How does a small antibody domain grip a surface where acidic side chains crowd around greasy ones? Burying hydrophobic groups pays, but pulling water away from a charge is costly unless a partner takes its place. That is the problem posed by this largely helical site on a PqqD family protein from Sphingomonadales, and the binder here is a nanobody. All structures and effects on binding come from a prediction model, so they are informed guesses rather than measurements.

The target: MKLEIESTVSHDDAVIFSDLDNNIVMMNVENGEYYDFDEIASYIWRKLDEPIIIKQLCADLCDAFTVDAATCQADTLEFLDDLLGRKLIVTH

The starting nanobody: QVQLVESGGGLVQAEGSLRLSCLVSGDSLGALILGWYRQAPGKQREFVARIILSSNIEYADSVRGRFTISKDNSKKTLYLQMGSLQPEDTAVYYCRLSSLNTYWGQGTQVTVSS

Here is the predicted structure of the unmutated complex.
Amino acid sequence: MKLEIESTVSHDDAVIFSDLDNNIVMMNVENGEYYDFDEIASYIWRKLDEPIIIKQLCADLCDAFTVDAATCQADTLEFLDDLLGRKLIVTH
Amino acid sequence: QVQLVESGGGLVQAEGSLRLSCLVSGDSLGALILGWYRQAPGKQREFVARIILSSNIEYADSVRGRFTISKDNSKKTLYLQMGSLQPEDTAVYYCRLSSLNTYWGQGTQVTVSS
């Protein structure tokens, strides 16, 4: 299912991760893959500690990283769709 | 899954120009940061330029005004246009793609002679 800018998302409760100061590191328990999130991905992940509307998340990203709103929304949706497909996040 | 292949390196005279290309193949959905790094002999890999969320562009101070990063989504290619090259720009240049994970190319050698 494809996310929309008005969707609300948060972490999947079953995901195990570590916040190592600079980066989020996590393991997908089903397939054994490790993820080492970059600076932007880690920022996004931390914002998902509580349910957040994607539109608001994008606004926060634009402020934090001085990015254009339209491209920020497109890139962020694509990233979050990938997380949803991997069952790392849930919708509300 | 994702592969990055750099090209365009070579030997060039000081004050010359080169354009590096990085072809991205495979599934690169969700990429948030695209960039170039370099590593000179005996030194640590250092940041050169990056594009964040398809709009914010950052350069290392040492290359600002001389190098230009860009991308062409239809060709799945990241570019680094290097002008006014100096011997201290001699290094292996790596492209980098990151989101859930970080992917690196194998690098392309740039040698700037005086």

Numbering runs sequentially along each chain, not by an antibody scheme. Every substitution is in the nanobody, and each step is compared with the baseline, the best design so far.

The first step changes serine 99 to lysine in CDR3, where the serine hydrogen-bonds to the target's Asp38 through its backbone and rests on Phe79. Predicted affinity is about level, and the baseline stays. Lysine only grazes the target, so its charge seems to find no firm partner.

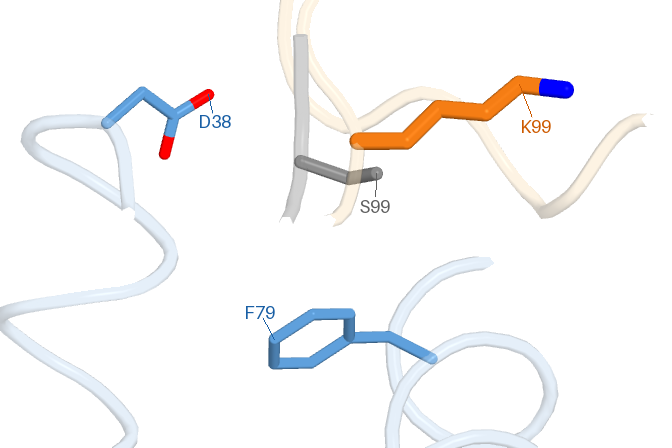
Serine 99 to lysine near the target's Asp38 and Phe79, with the old side chain gray, the new one orange and target residues blue. Here and below, any dashes link polar atoms that lie close in one sampled model; only those that persist from model to model count as bonds in the text.

Next come isoleucine 33 to valine in CDR1 and asparagine 56 to lysine in CDR2. The isoleucine touches the target's Asp38 and Ile40, and the asparagine hydrogen-bonds to the backbone of Phe65 and Thr66. The pair outperforms in silico and becomes the baseline. Valine keeps only Ile40 and lysine makes little contact, but the nanobody's Leu32 now reaches the target's Ile44. A subtle reseating may explain the gain, which neither substitution can claim alone.

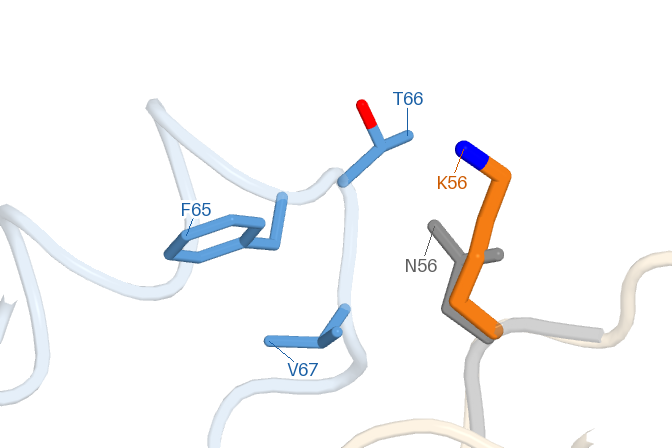
Asparagine 56 to lysine beside the target's Phe65, Thr66 and Val67.

Glycine 30, which brushes the target's Glu78 and Phe79, changes to isoleucine. The prediction is essentially a tie, so glycine stays. Isoleucine lies against Phe79 and Asp82, but the nanobody's Leu32 loses Ile44 and its Ser98 loses a hydrogen bond, perhaps cancelling the benefit.

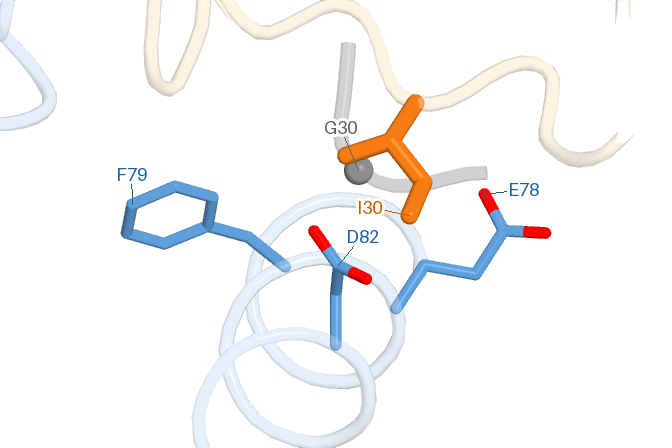
Glycine 30 to isoleucine near the target's Glu78, Phe79 and Asp82.

The following step pairs leucine 53 to valine with leucine 100 to isoleucine. The first leucine contacts the target's Leu61 and Val67. The second lies among Tyr35, Phe37, Phe79, Leu83 and Arg86, with a backbone hydrogen bond to Asp36. Predicted affinity falls sharply. Valine loses Leu61, while isoleucine picks up Leu88 but loses Phe79 and the hydrogen bond. Branching close to the backbone may fit poorly at either site.

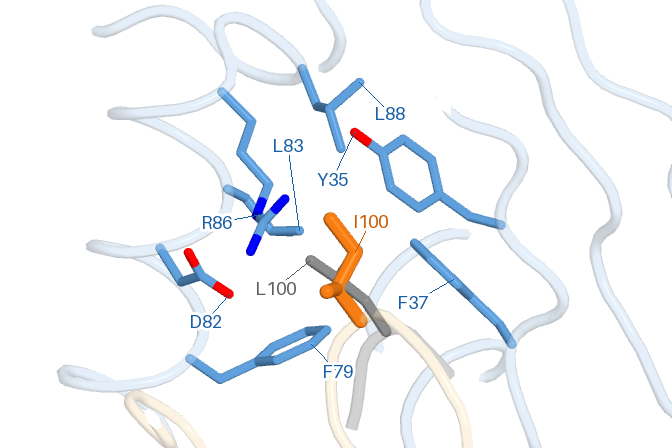
Leucine 100 to isoleucine among the target's Tyr35, Phe37, Phe79, Leu83 and Arg86.

Back at the edge of the target's Glu78 and Phe79, glycine 30 changes to serine. This comes out ahead in the prediction and is carried forward. Serine settles against both residues, plausibly because a small polar group can fill the space while suiting an acidic neighbor.

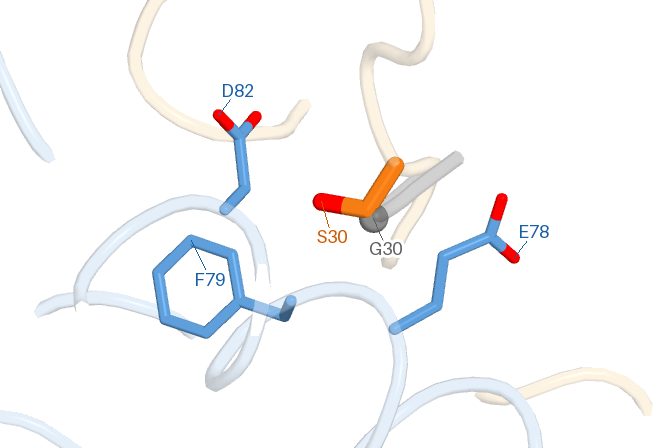
Glycine 30 to serine near the target's Glu78, Phe79 and Asp82.

Leucine 32 of CDR1 nestles among the target's Ile40, Ala41, Ile44 and Phe79. Changing it to aspartate underperforms badly in silico, and the model cannot place the nanobody with confidence. Burying a carboxylate among nonpolar groups is probably too costly.

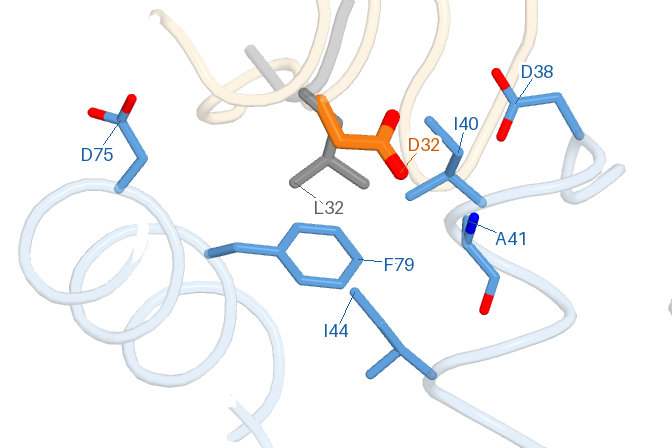
Leucine 32 to aspartate near the target's Ile40, Ala41, Ile44 and Phe79.

At that same patch, leucine 32 to glutamine is tried with lysine 56 to serine, the lysine only skimming the target's Phe65, Thr66 and Val67. The design lands far behind in the prediction, with no reliable binding mode. The polar amide at 32 is the likelier culprit, though the two effects are not separated.

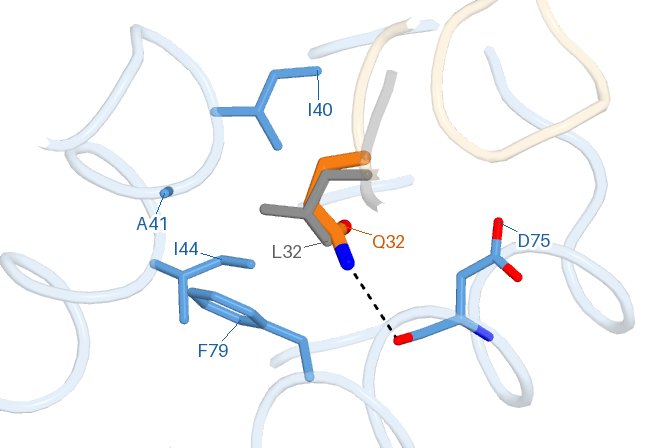
Leucine 32 to glutamine near the target's Ile40, Ala41, Ile44 and Phe79.

Serine 28 to histidine comes with leucine 53 to isoleucine. The serine is marginally in touch with the target's Asp82, whereas the leucine now fits against Ile40, Leu61, Val67 and Cys72. Predicted affinity drops steeply and the docking becomes uncertain. That pocket may be sensitive to shape, although histidine could also be responsible.

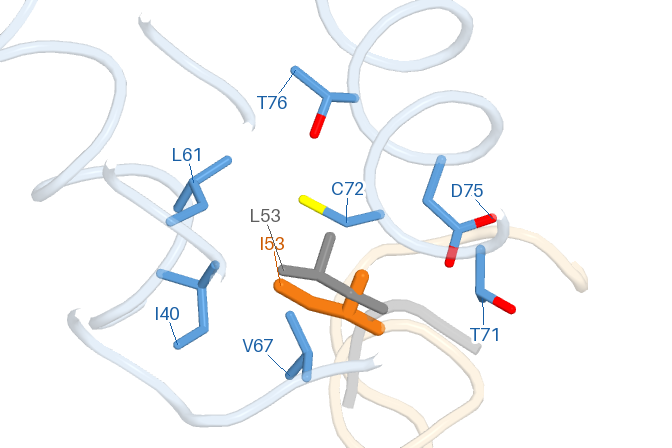
Leucine 53 to isoleucine near the target's Ile40, Leu61, Val67 and Cys72.

In CDR2, serine 55 changes to glycine and lysine 56 to arginine. The serine touches the target's Val67 and Thr71 and hydrogen-bonds to the backbone of Asp68, while the lysine sits loosely nearby. The pair underperforms by a wide margin in silico. Arginine is just as loose, and glycine gives up nearly all of serine's contacts, which may unfasten this turn.

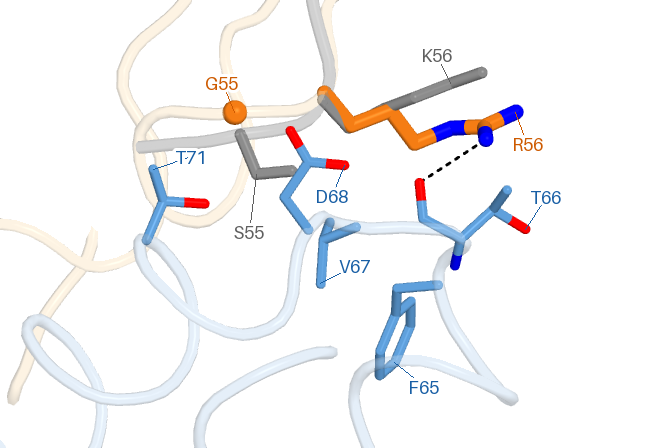
Serine 55 to glycine and lysine 56 to arginine along the target's Phe65, Thr66, Val67, Asp68 and Thr71.

Another step combines leucine 29 to serine, at the fringe of the target's Glu78 and Asp82, with leucine 100 to proline, at the aromatic patch beside Asp36. It comes out far behind in the prediction. Serine hardly reaches the target. Proline still touches Phe37 and Phe79 but loses Tyr35 and the backbone bond to Asp36. Its lack of an amide hydrogen may be part of the trouble.

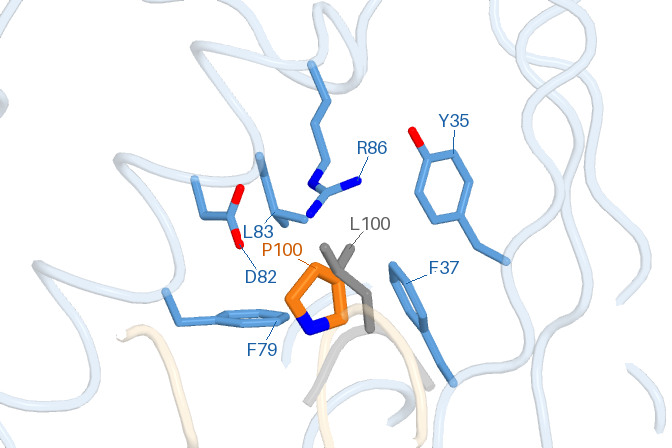
Leucine 100 to proline among the target's Tyr35, Phe37, Phe79, Leu83 and Arg86.

Leucine 53, in its pocket of the target's Ile40, Leu61, Val67 and Cys72, changes to phenylalanine. Predicted affinity falls. The ring keeps all four partners and adds Asp75, and its backbone hydrogen-bonds to Thr71. These contacts do not explain the loss, though crowding is possible.

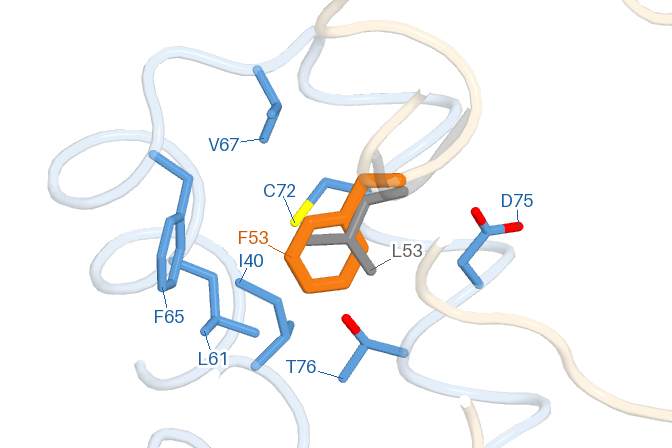
Leucine 53 to phenylalanine near the target's Ile40, Leu61, Val67, Cys72 and Asp75.

In CDR1, leucine 29 to isoleucine accompanies serine 30 to asparagine. The leucine lightly touches the target's Glu78 and Asp82, and the serine rests on Glu78 and Phe79. This underperforms in silico. Isoleucine makes no lasting contact, asparagine only grazes Glu78, and the nanobody's Leu100 loses its bond to Asp36, suggesting a shift beyond this loop.

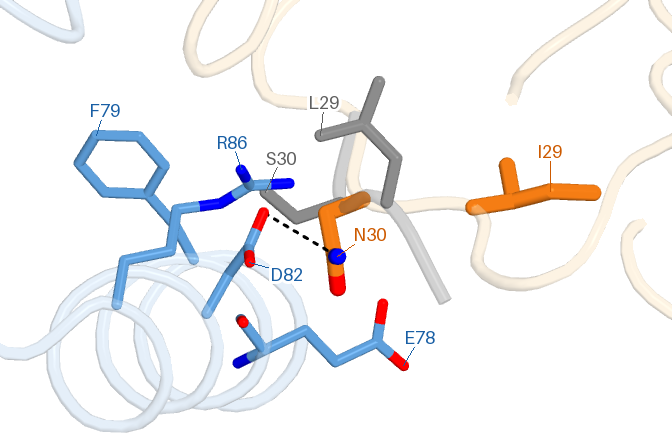
Leucine 29 to isoleucine and serine 30 to asparagine near the target's Glu78, Phe79 and Asp82.

Then leucine 29 changes to valine at that acidic fringe, and leucine 53 to lysine in the pocket around the target's Leu61. The variant trails far behind in the prediction, without a trustworthy pose. A charge in a greasy pocket is the more natural suspect.

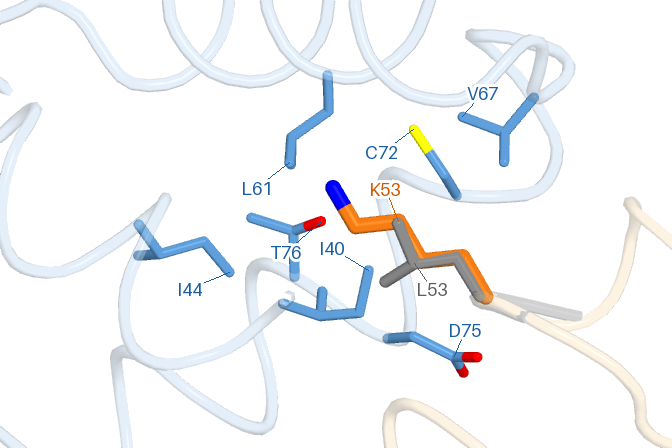
Leucine 53 to lysine, laid onto the baseline's pose, near the target's Ile40, Leu61, Val67 and Cys72.

Leucine 53 to tyrosine, in the same pocket, is paired with serine 99 to methionine, where serine now just skims the target's Phe37, Ala41 and Phe79. Predicted affinity plunges, and no convincing complex emerges. Since phenylalanine already does worse at 53, a ring with an added hydroxyl may fit less well still, but methionine's share is unknown.

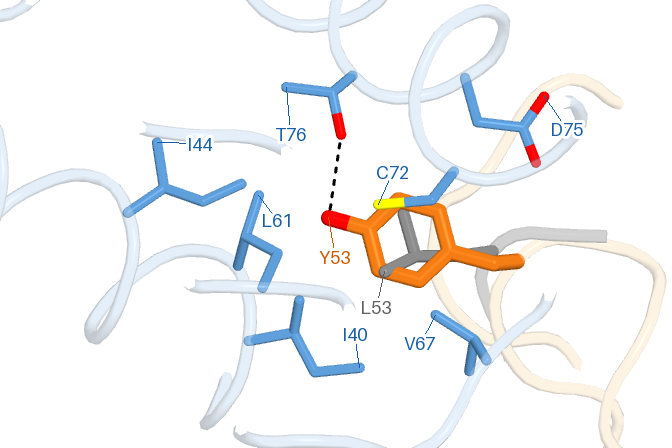
Leucine 53 to tyrosine near the target's Ile40, Leu61, Val67 and Cys72.

Leucine 32, against the target's Ile40, Ala41, Ile44 and Phe79, changes to serine. It underperforms heavily in silico, leaving the pose unresolved. Serine is small and uncharged, so together with aspartate and glutamine it points to a need for hydrophobic bulk here.

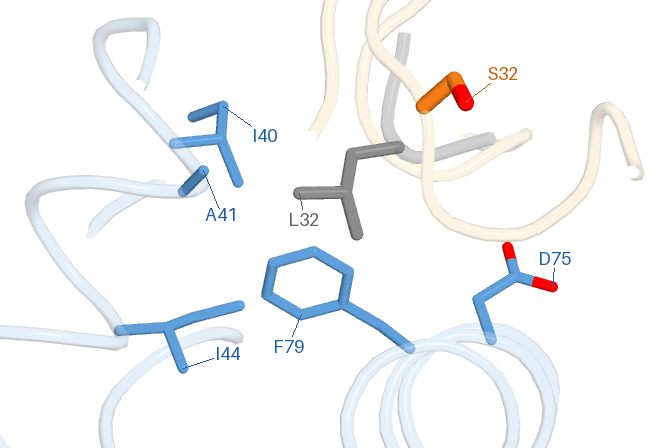
Leucine 32 to serine near the target's Ile40, Ala41, Ile44 and Phe79.

Leucine 100 to phenylalanine replaces a residue that touches the target's Tyr35, Phe37, Phe79 and Arg86 and bonds to the Asp36 backbone. Predicted affinity falls a long way. The ring keeps all of these and adds Asp82, yet the nanobody's Leu32 loses Ile44 and its Asn101 loses a hydrogen bond to Tyr34. The extra bulk may pry other parts of the interface away.

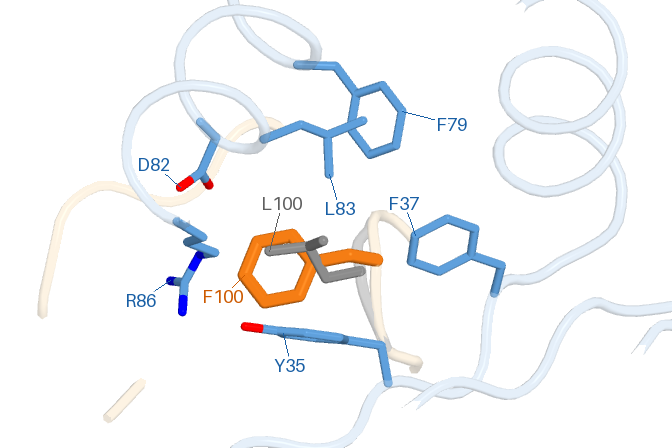
Leucine 100 to phenylalanine among the target's Tyr35, Phe37, Phe79, Asp82 and Arg86.

In CDR3, serine 99 changes to tyrosine and threonine 102 to isoleucine. Both old residues make only glancing contact, serine with the target's Phe37, Ala41 and Phe79, and threonine with Asp38. The pair comes out ahead in the prediction and becomes the baseline. Tyrosine lies on Phe79 and Asp82 and hydrogen-bonds to Asp82 and the Glu78 backbone, while isoleucine leans on Asp38. The nanobody also gains a hydrogen bond from Ser30 to Glu78 and a salt bridge from Arg50 to Glu39. A ring tipped with a hydroxyl seems well suited to this greasy, acidic border, though the credit cannot be divided.

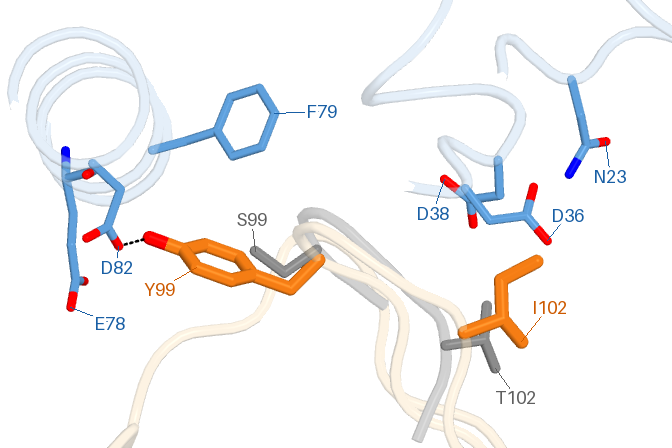
Serine 99 to tyrosine and threonine 102 to isoleucine near the target's Asp38, Glu78, Phe79 and Asp82.

Serine 30 to valine and isoleucine 102 to serine alter the residues that hydrogen-bond to the target's Glu78 and lean on Asp38, respectively. The design underperforms severely in silico. Valine touches Glu78 without bonding, serine drifts out of contact, and the salt bridge from the nanobody's Arg96 to Asp38 disappears. Either substitution could be unsettling the polar network.

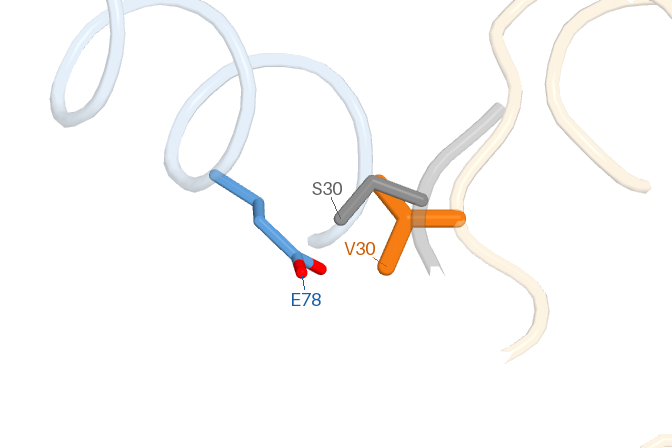
Serine 30 to valine beside the target's Glu78.

Arginine 50 to methionine is combined with serine 55 to arginine. Arginine 50 forms the salt bridge with the target's Glu39, and the serine touches Val67 and Asp68, bonding to the latter's backbone. Predicted affinity falls sharply. Methionine finds no steady partner, the new arginine bonds to Thr71 instead, and the nanobody's Arg96 loses Asp38. Two lost salt bridges and a loosened turn plausibly account for this.

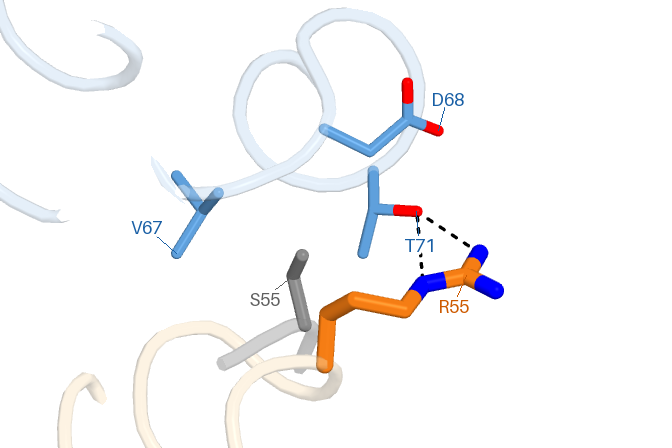
Serine 55 to arginine near the target's Val67, Asp68 and Thr71.

The best design carries Ser30, Val33, Lys56, Tyr99 and Ile102. It far outperforms the starting nanobody in silico, with a confidently predicted interface.

Its sequence: QVQLVESGGGLVQAEGSLRLSCLVSGDSLSALVLGWYRQAPGKQREFVARIILSSKIEYADSVRGRFTISKDNSKKTLYLQMGSLQPEDTAVYYCRLSYLNIYWGQGTQVTVSS

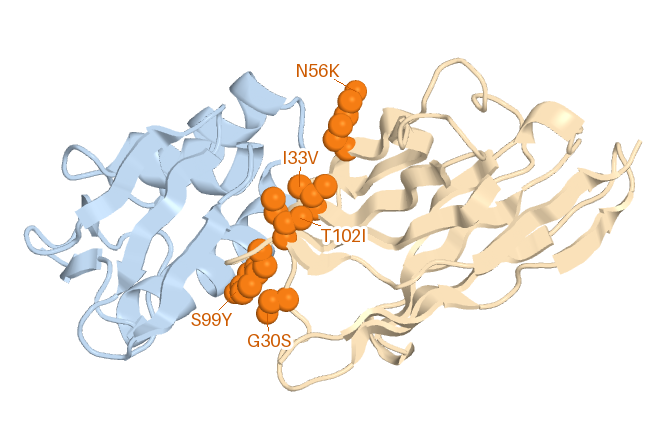
The final complex, with the target pale blue, the nanobody pale orange and side chains that differ from the start as orange spheres.

For this target, the predictions favor three leucines on the binder: Leu32 against the target's Ile40, Ala41, Ile44 and Phe79; Leu53 among Ile40, Leu61, Val67 and Cys72; and Leu100 against Phe79 and Arg86, with its backbone bonded to Asp36. They disfavor polar residues at 32 and phenylalanine at 53 or 100, even where the ring adds contacts. Isoleucine at either of those two sites, valine, lysine or tyrosine at 53, and proline at 100 also fare poorly, though only tested in pairs.

Around these anchors, the predictions favor partners for the target's acids: small serines at 30, 54 and 98 for Glu78, Asp75 and Asp38, and arginines at 50 and 96 for Glu39 and Asp38. Serine at 55 holds the Asp68 backbone, and tyrosine at 99, introduced alongside isoleucine at 102, spans Phe79 and Asp82. Of these polar choices, only serine 30 is supported by a substitution made alone.